The target is a YmaF family protein from Paenibacillaceae, possibly a single domain of it.

Target sequence: MQHSHELSYVQWFPMPGHIHPYRTRTTFNDGHRHGMSGRTSPPSGRGPRHIHYYAGTTSFDDGHVHFYRGWTGPPIPLPGENHYHEFFGQTTFNDGHVHYYRGRTGENYRPGR

Starting binder: DELERDFRELEEMFERGDENDMEATAAKFDKLWRKFQAAGGKSRRLMRRMMRMEEYFEDLIERMAEQMEEEEAAQQ

Predicted complex (target, then binder):
Amino acid sequence: MQHSHELSYVQWFPMPGHIHPYRTRTTFNDGHRHGMSGRTSPPSGRGPRHIHYYAGTTSFDDGHVHFYRGWTGPPIPLPGENHYHEFFGQTTFNDGHVHYYRGRTGENYRPGR
Amino acid sequence: DELERDFRELEEMFERGDENDMEATAAKFDKLWRKFQAAGGKSRRLMRRMMRMEEYFEDLIERMAEQMEEEEAAQQ
């Protein structure tokens, strides 16, 4: 049995300028953890292989912050021609330690709405 | 200072409106991130500049999204 690996671009790329919100927490290291929230870049790449860049500053906890950046994985479909992405990474070394993080974005939307 | 030059390059890219290429922009952010990591997180000046980069990133995503929408509309 053959499977089609290519769906319509609307299912994976509904809007050329779409972005995703995200919110997660870092690993517990050095006796604390941080929150992370923000919005991804618009997509890079095409269709089912597009990904998004993200960057930001963690919440201020235990007297400091960390910085983070990365690329998401590819889109994971949701009902209604929407999708989300997974991501993971490591923060900068600050205050003598790092944290790791993992999460998934919310659903695609157009910024400014 | 090599790190200071890298921050200026990104700031100039933003001011010129050269942020149309997310992959090139991401490479600049990645380079700064790696240099900050290598510096061991000891400089308050570097901390401030990294925090400012988040502000630039937020402005950048809005403008890139608008430009991509404008380009699609122009093709209609």

All structures and outcomes here come from computational prediction of the binding interface, not from measurement.

The first round pairs Glu23Arg, in the binder's second helix, with Ala65Val, in its third. With these in place, the binder is predicted to bind about as well as before. The starting design has no reliably modelled position on the target, whereas here Arg23 hydrogen-bonds to target Ser44 and Val65 rests against target Pro111. These loop contacts bring no clear advantage, so the starting design remains the incumbent, the best so far.

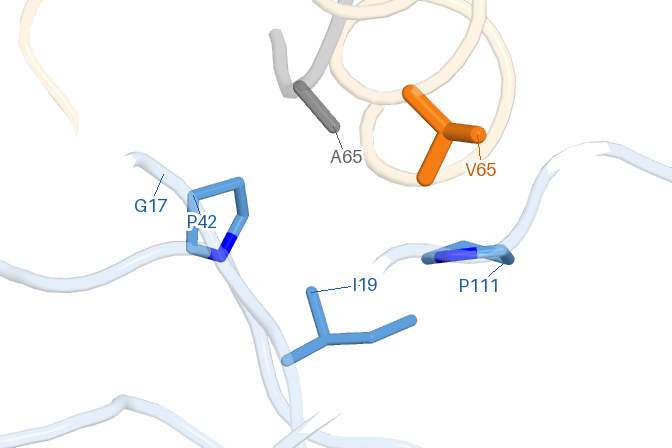
Ala65Val near target Gly17, Ile19, Pro42 and Pro111, with the old side chain gray, the new one orange and target residues blue. Here and below, any dashes link polar atoms that lie close in one sampled model; the discussion ignores those that don't recur across predictions.

Next come Glu23Thr and Gln37Tyr, both in the second helix. The predicted verdict is a loss. A charge is removed and an aromatic ring added, but neither variant nor incumbent docks convincingly, so no contacts explain the decline. Both mutations are dropped.

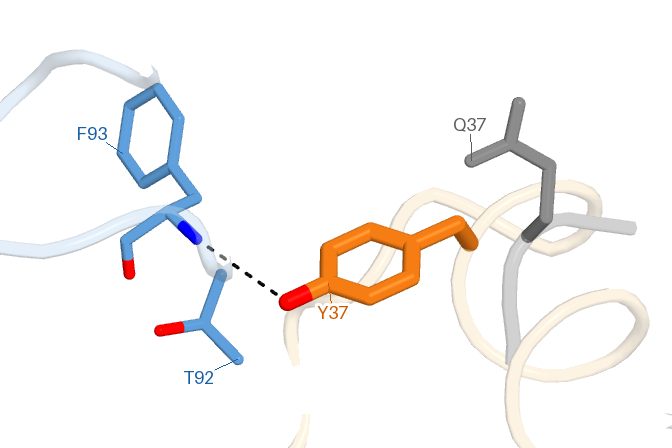
Gln37Tyr near target Thr92 and Phe93, with the old binder laid onto the new pose.

Incorporating Met22Gln and Gln37Glu is expected to reduce affinity. Both make the second helix more polar, and the placement remains uncertain. Giving up methionine's hydrophobic surface may matter, but the incumbent stays without either mutation being singled out.

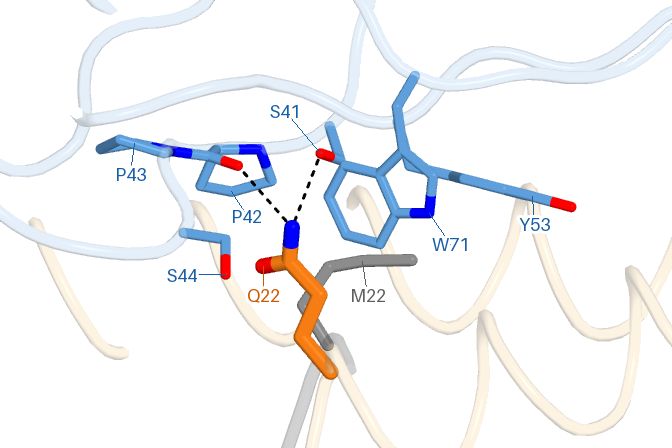
Met22Gln near target Ser41, Pro42, Ser44, Tyr53 and Trp71.

Applied to this binder, Glu23Asp and Glu69Asp are predicted to be detrimental. They keep their charges while shortening side chains in the second and third helices. Aspartate favors helices less than glutamate does, a possible cost, though there is no dependable complex to inspect. Neither is kept.

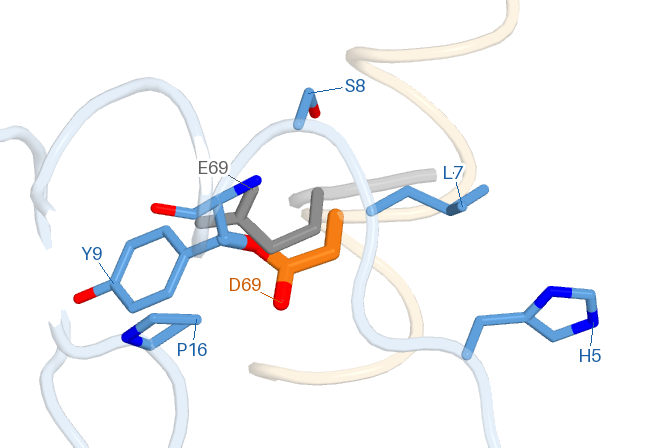
Glu69Asp near target His5, Leu7, Ser8, Tyr9 and Pro16, with the old binder laid onto the new pose.

With Ala26Glu and Glu58Gly in place, the binder is expected to bind less well. Docking is still unresolved. The second helix gains a charge and the third a flexible glycine, which might loosen it. The incumbent stands.

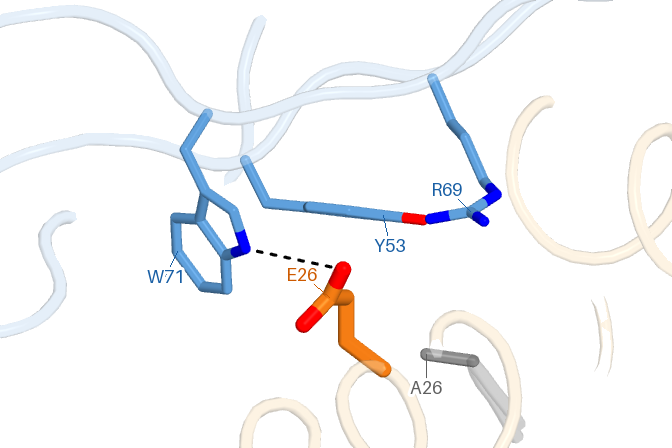
Ala26Glu near target Tyr53, Arg69 and Trp71.

The following round tests Glu62Phe and Glu72Tyr in the third helix. The verdict is a predicted gain. The binder now settles into a defined position, with Phe62 against target Arg39 and Pro111, and Tyr72 against target Pro16. Aromatic faces suit proline rings and the long side chain of arginine, so they may offer anchorage that the glutamates could not. The pair shares the credit and enters the new incumbent.

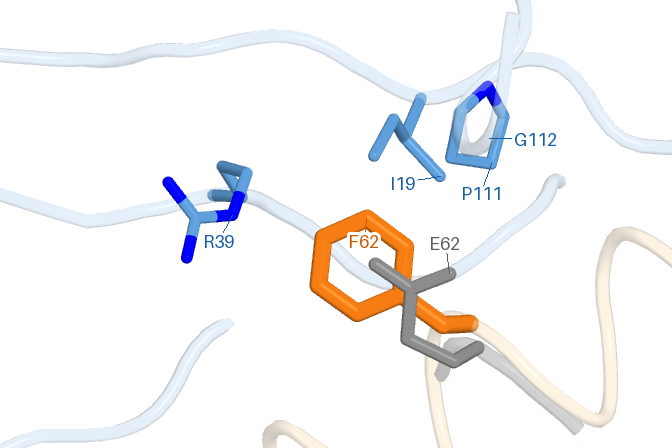
Glu62Phe near target Ile19, Arg39, Pro111 and Gly112.

Introducing Glu69Met alone is predicted to lower affinity. In the incumbent, Glu69 lies against target Pro16 and Arg110 and forms a salt bridge with the latter. With methionine, the docking becomes uncertain again. This flexible, neutral side chain may fail to make up for the lost bridge, although that does not establish a need for charge here. Glu69 is retained.

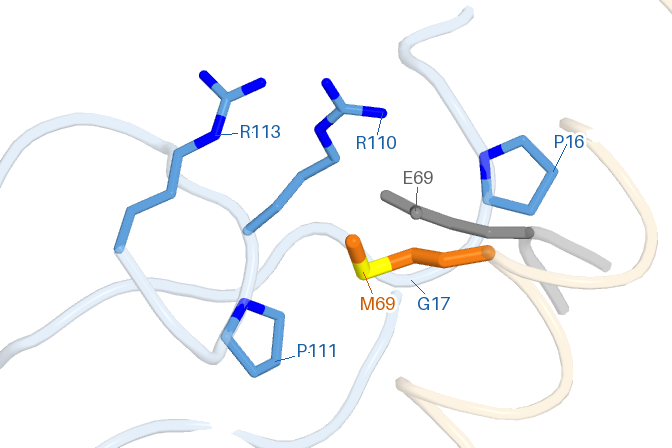
Glu69Met near target Pro16, Gly17, Arg110, Pro111 and Arg113.

Trp33Phe, in the second helix, is predicted to benefit binding. The tryptophan touches target Arg69 and Thr92. Phenylalanine keeps these neighbors and also meets Phe67 and Tyr68 on the target's strand, suggesting that the smaller ring seats more snugly. This gain belongs to a single mutation, which joins the incumbent.

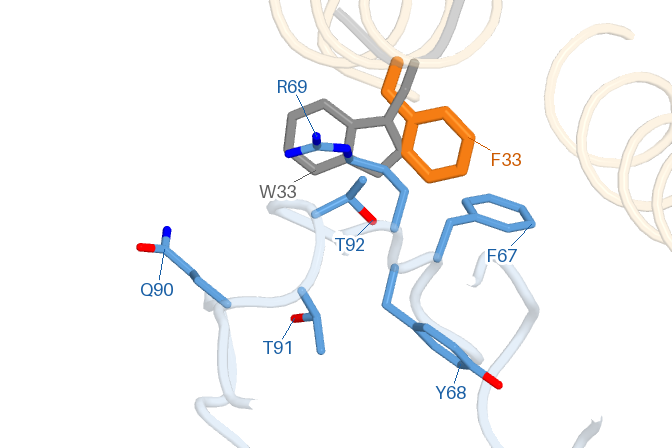
Trp33Phe near target Phe67, Tyr68, Arg69 and Thr92.

With Asp30Ser, Met47Gln, Glu54Arg and Ala65Gln in place, modelled binding is far weaker. In the incumbent, Asp30 hydrogen-bonds to target Tyr53 and forms a salt bridge with target Arg69, while Glu54 hydrogen-bonds to the side chain and backbone of target Thr57. Met47 leans on target Phe67, and Ala65 fits against target Gly17 and Pro111. The variant has no reliable placement. Lost charge pairing, charge reversal and polar groups at nonpolar contacts could each contribute, and all are discarded.

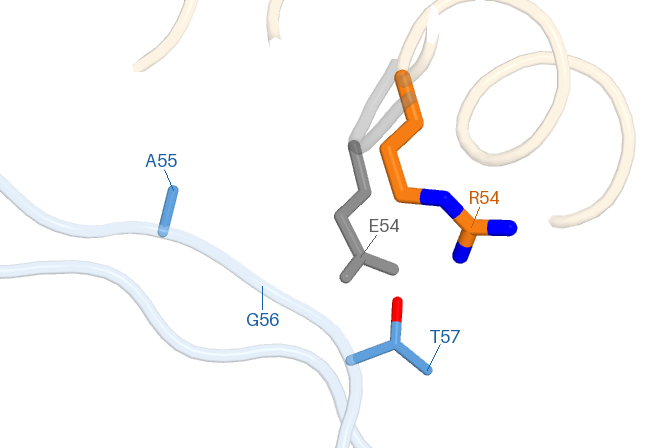
Glu54Arg near target Ala55, Gly56 and Thr57, with the variant laid onto the earlier design's pose.

Another round combines Ala26Gly, Phe29Leu, Phe57Asn and Met64Gln. The predicted verdict is a large loss. The incumbent's Ala26, Phe29 and Phe57 all converge on target Tyr53, with Ala26 also meeting target Trp71 and Phe57 meeting target Tyr54 and Ala55. Met64 only grazes target Pro42. Thinning the hydrophobic cluster around Tyr53 probably explains why the variant no longer docks convincingly. The incumbent is unchanged.

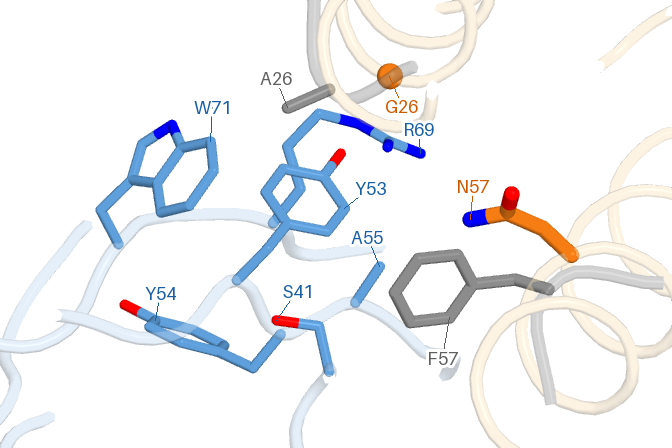
Phe57Asn and Ala26Gly near target Tyr53, Tyr54, Ala55 and Trp71.

Incorporating Ala26Pro and Gln37Met is expected to cut affinity sharply. Again the placement becomes unreliable. Proline lacks the backbone NH that a helix needs and may distort the segment facing target Tyr53 and Trp71. Methionine replaces a glutamine that touches target Thr92 and Phe93 and hydrogen-bonds to the Phe93 backbone. Their effects cannot be separated, and neither is adopted.

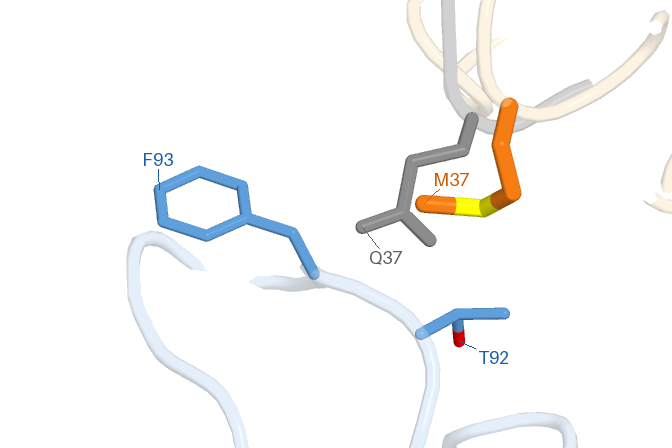
Gln37Met near target Thr92 and Phe93.

Applied to the incumbent, Ala26Ile and Gln37Glu are predicted to be beneficial. Isoleucine meets the same target rings as alanine, Tyr53 and Trp71, and plausibly covers them more fully. Glu37 keeps target Thr92 but gives up Phe93, so that backbone hydrogen bond appears dispensable. Elsewhere, binder Met22 shifts from target Ser41 and Tyr53 to Pro42 and Ser44, and binder Phe29 reaches target Ala55. Both mutations are carried forward, with neither tested alone.

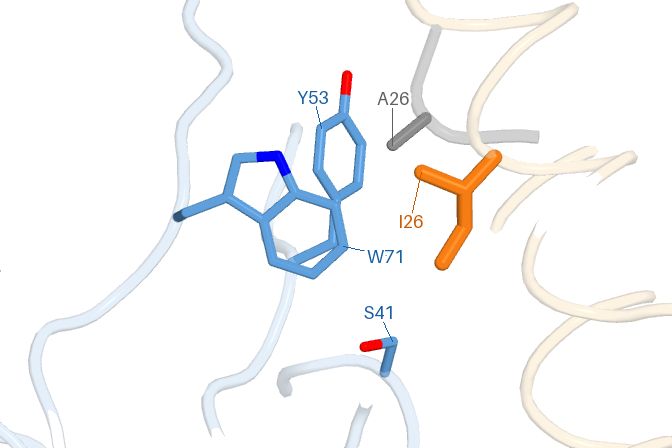
Ala26Ile near target Ser41, Tyr53 and Trp71.

With Phe36Arg in place, the binder is predicted to bind far worse. Phe36, in the second helix, lies against target Phe67, whereas arginine makes no lasting contact with the target. This aromatic patch seems to need a hydrophobic partner, and Phe36 stays.

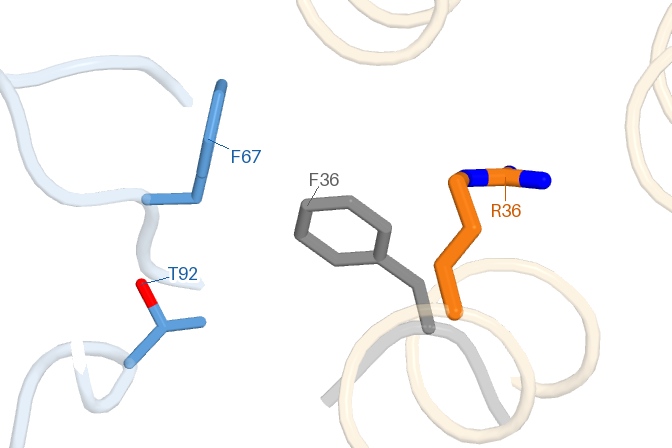
Phe36Arg near target Phe67 and Thr92.

Met68Phe and Tyr72Trp are evaluated next, toward the end of the third helix. The verdict is a predicted loss. Position 68 still touches target Pro16, Gly17 and Pro42, and position 72 still touches target Met15 and Pro16. The contacts therefore do not explain the result, though the bulkier side chains may fit these loops less comfortably. The incumbent holds.

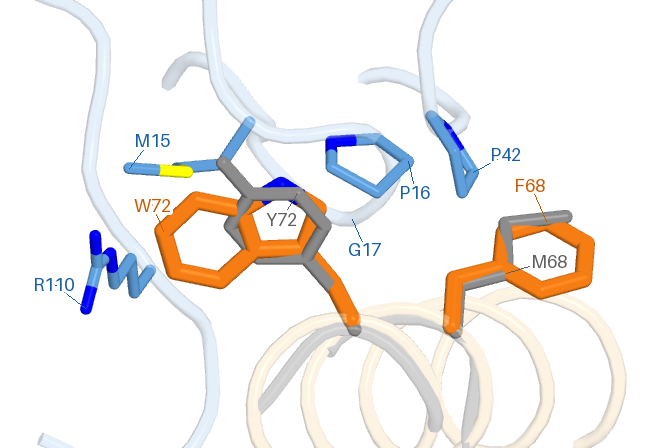
Met68Phe and Tyr72Trp near target Met15, Pro16, Gly17 and Pro42.

Introducing Phe29Pro and Glu37Asp is expected to reduce affinity greatly. Phe29 rests on target Tyr53 and Ala55, but proline holds no steady contact. Asp37 keeps target Thr92 and regains a hydrogen bond to the Phe93 backbone. Meanwhile, binder Met22 loses target Pro42, Glu23 loses its hydrogen bond to target Ser44, and Asp30 no longer presses against target Tyr53. Such scattered losses suggest that proline disturbs the second helix. Both mutations are rejected.

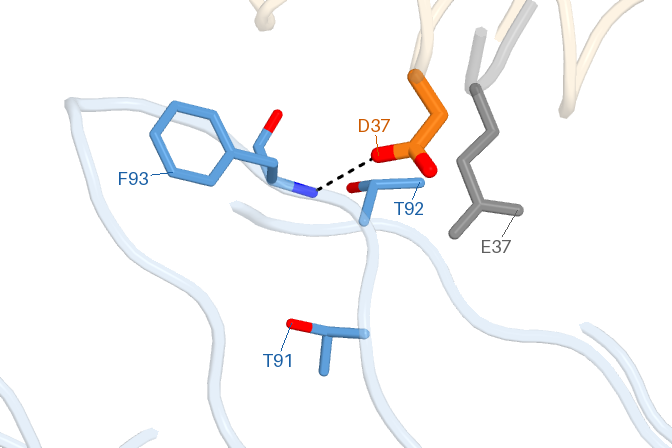
Glu37Asp near target Thr91, Thr92 and Phe93.

Applied together, Gly17Ala, Glu54Thr, Ile61Leu and Glu69Val are predicted to benefit binding. Binder position 17, in a loop, stays clear of the target, and Leu61 touches target Ser41 as isoleucine did. Thr54 keeps target Gly56 but forfeits the hydrogen bonds to Thr57. Val69 gives up target Met15, a hydrogen bond to the Gly17 backbone and the Arg110 salt bridge, yet nestles against Gly17, Arg110, Pro111 and Arg113. Binder Phe57 also gains target Ala55, while Met51 loses target Thr57. Compact valine may suit these loops better than methionine did, but the accompanying mutations could account for the gain. All are kept.

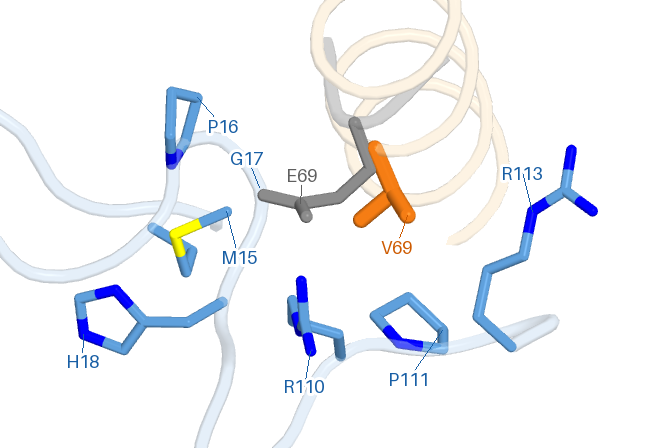
Glu69Val near target Met15, Gly17, Arg110, Pro111 and Arg113.

This last incumbent is the best design overall, with a confidently modelled interface and far better predicted binding than the start.

Final binder: DELERDFRELEEMFERADENDMEATIAKFDKLFRKFEAAGGKSRRLMRRMMRMTEYFEDLLFRMAEQMVEEYAAQQ

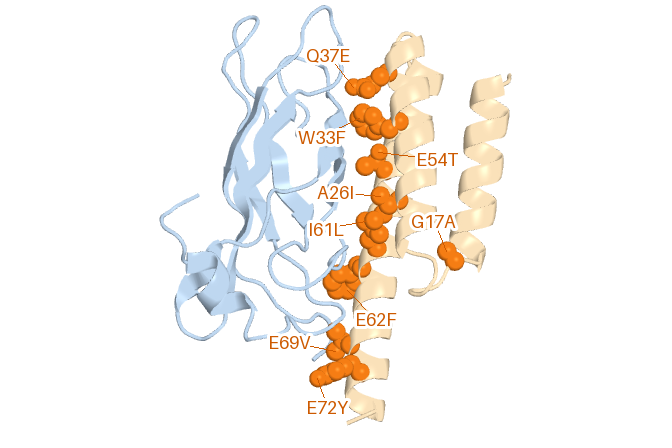
The whole final complex, with the target pale blue, the binder pale orange and side chains that differ from the start as orange spheres.

For this target, the predictions favor hydrophobic coverage of its aromatic strand residues. Binder Ile26, Phe29 and Phe57 gather around target Tyr53, with Ile26 also meeting Trp71. Binder Phe33, Phe36, Met47, Met50 and Met51 surround target Phe67. The clearest individual preferences are for phenylalanine over tryptophan at 33 and over arginine at 36.

Against the target's proline-rich loops, the favored design places aromatic rings at binder positions 62 and 72, methionine at 22 and 68, and compact side chains at 65 and 69. It also retains polar links from binder Asp30 to target Tyr53 and Arg69, and from binder Glu23 to target Ser44. The predictions argue against proline or glycine within the contacting helices, polar replacements in the hydrophobic clusters, and added bulk at 68 and 72 together, though most of these warnings rest on combined mutations.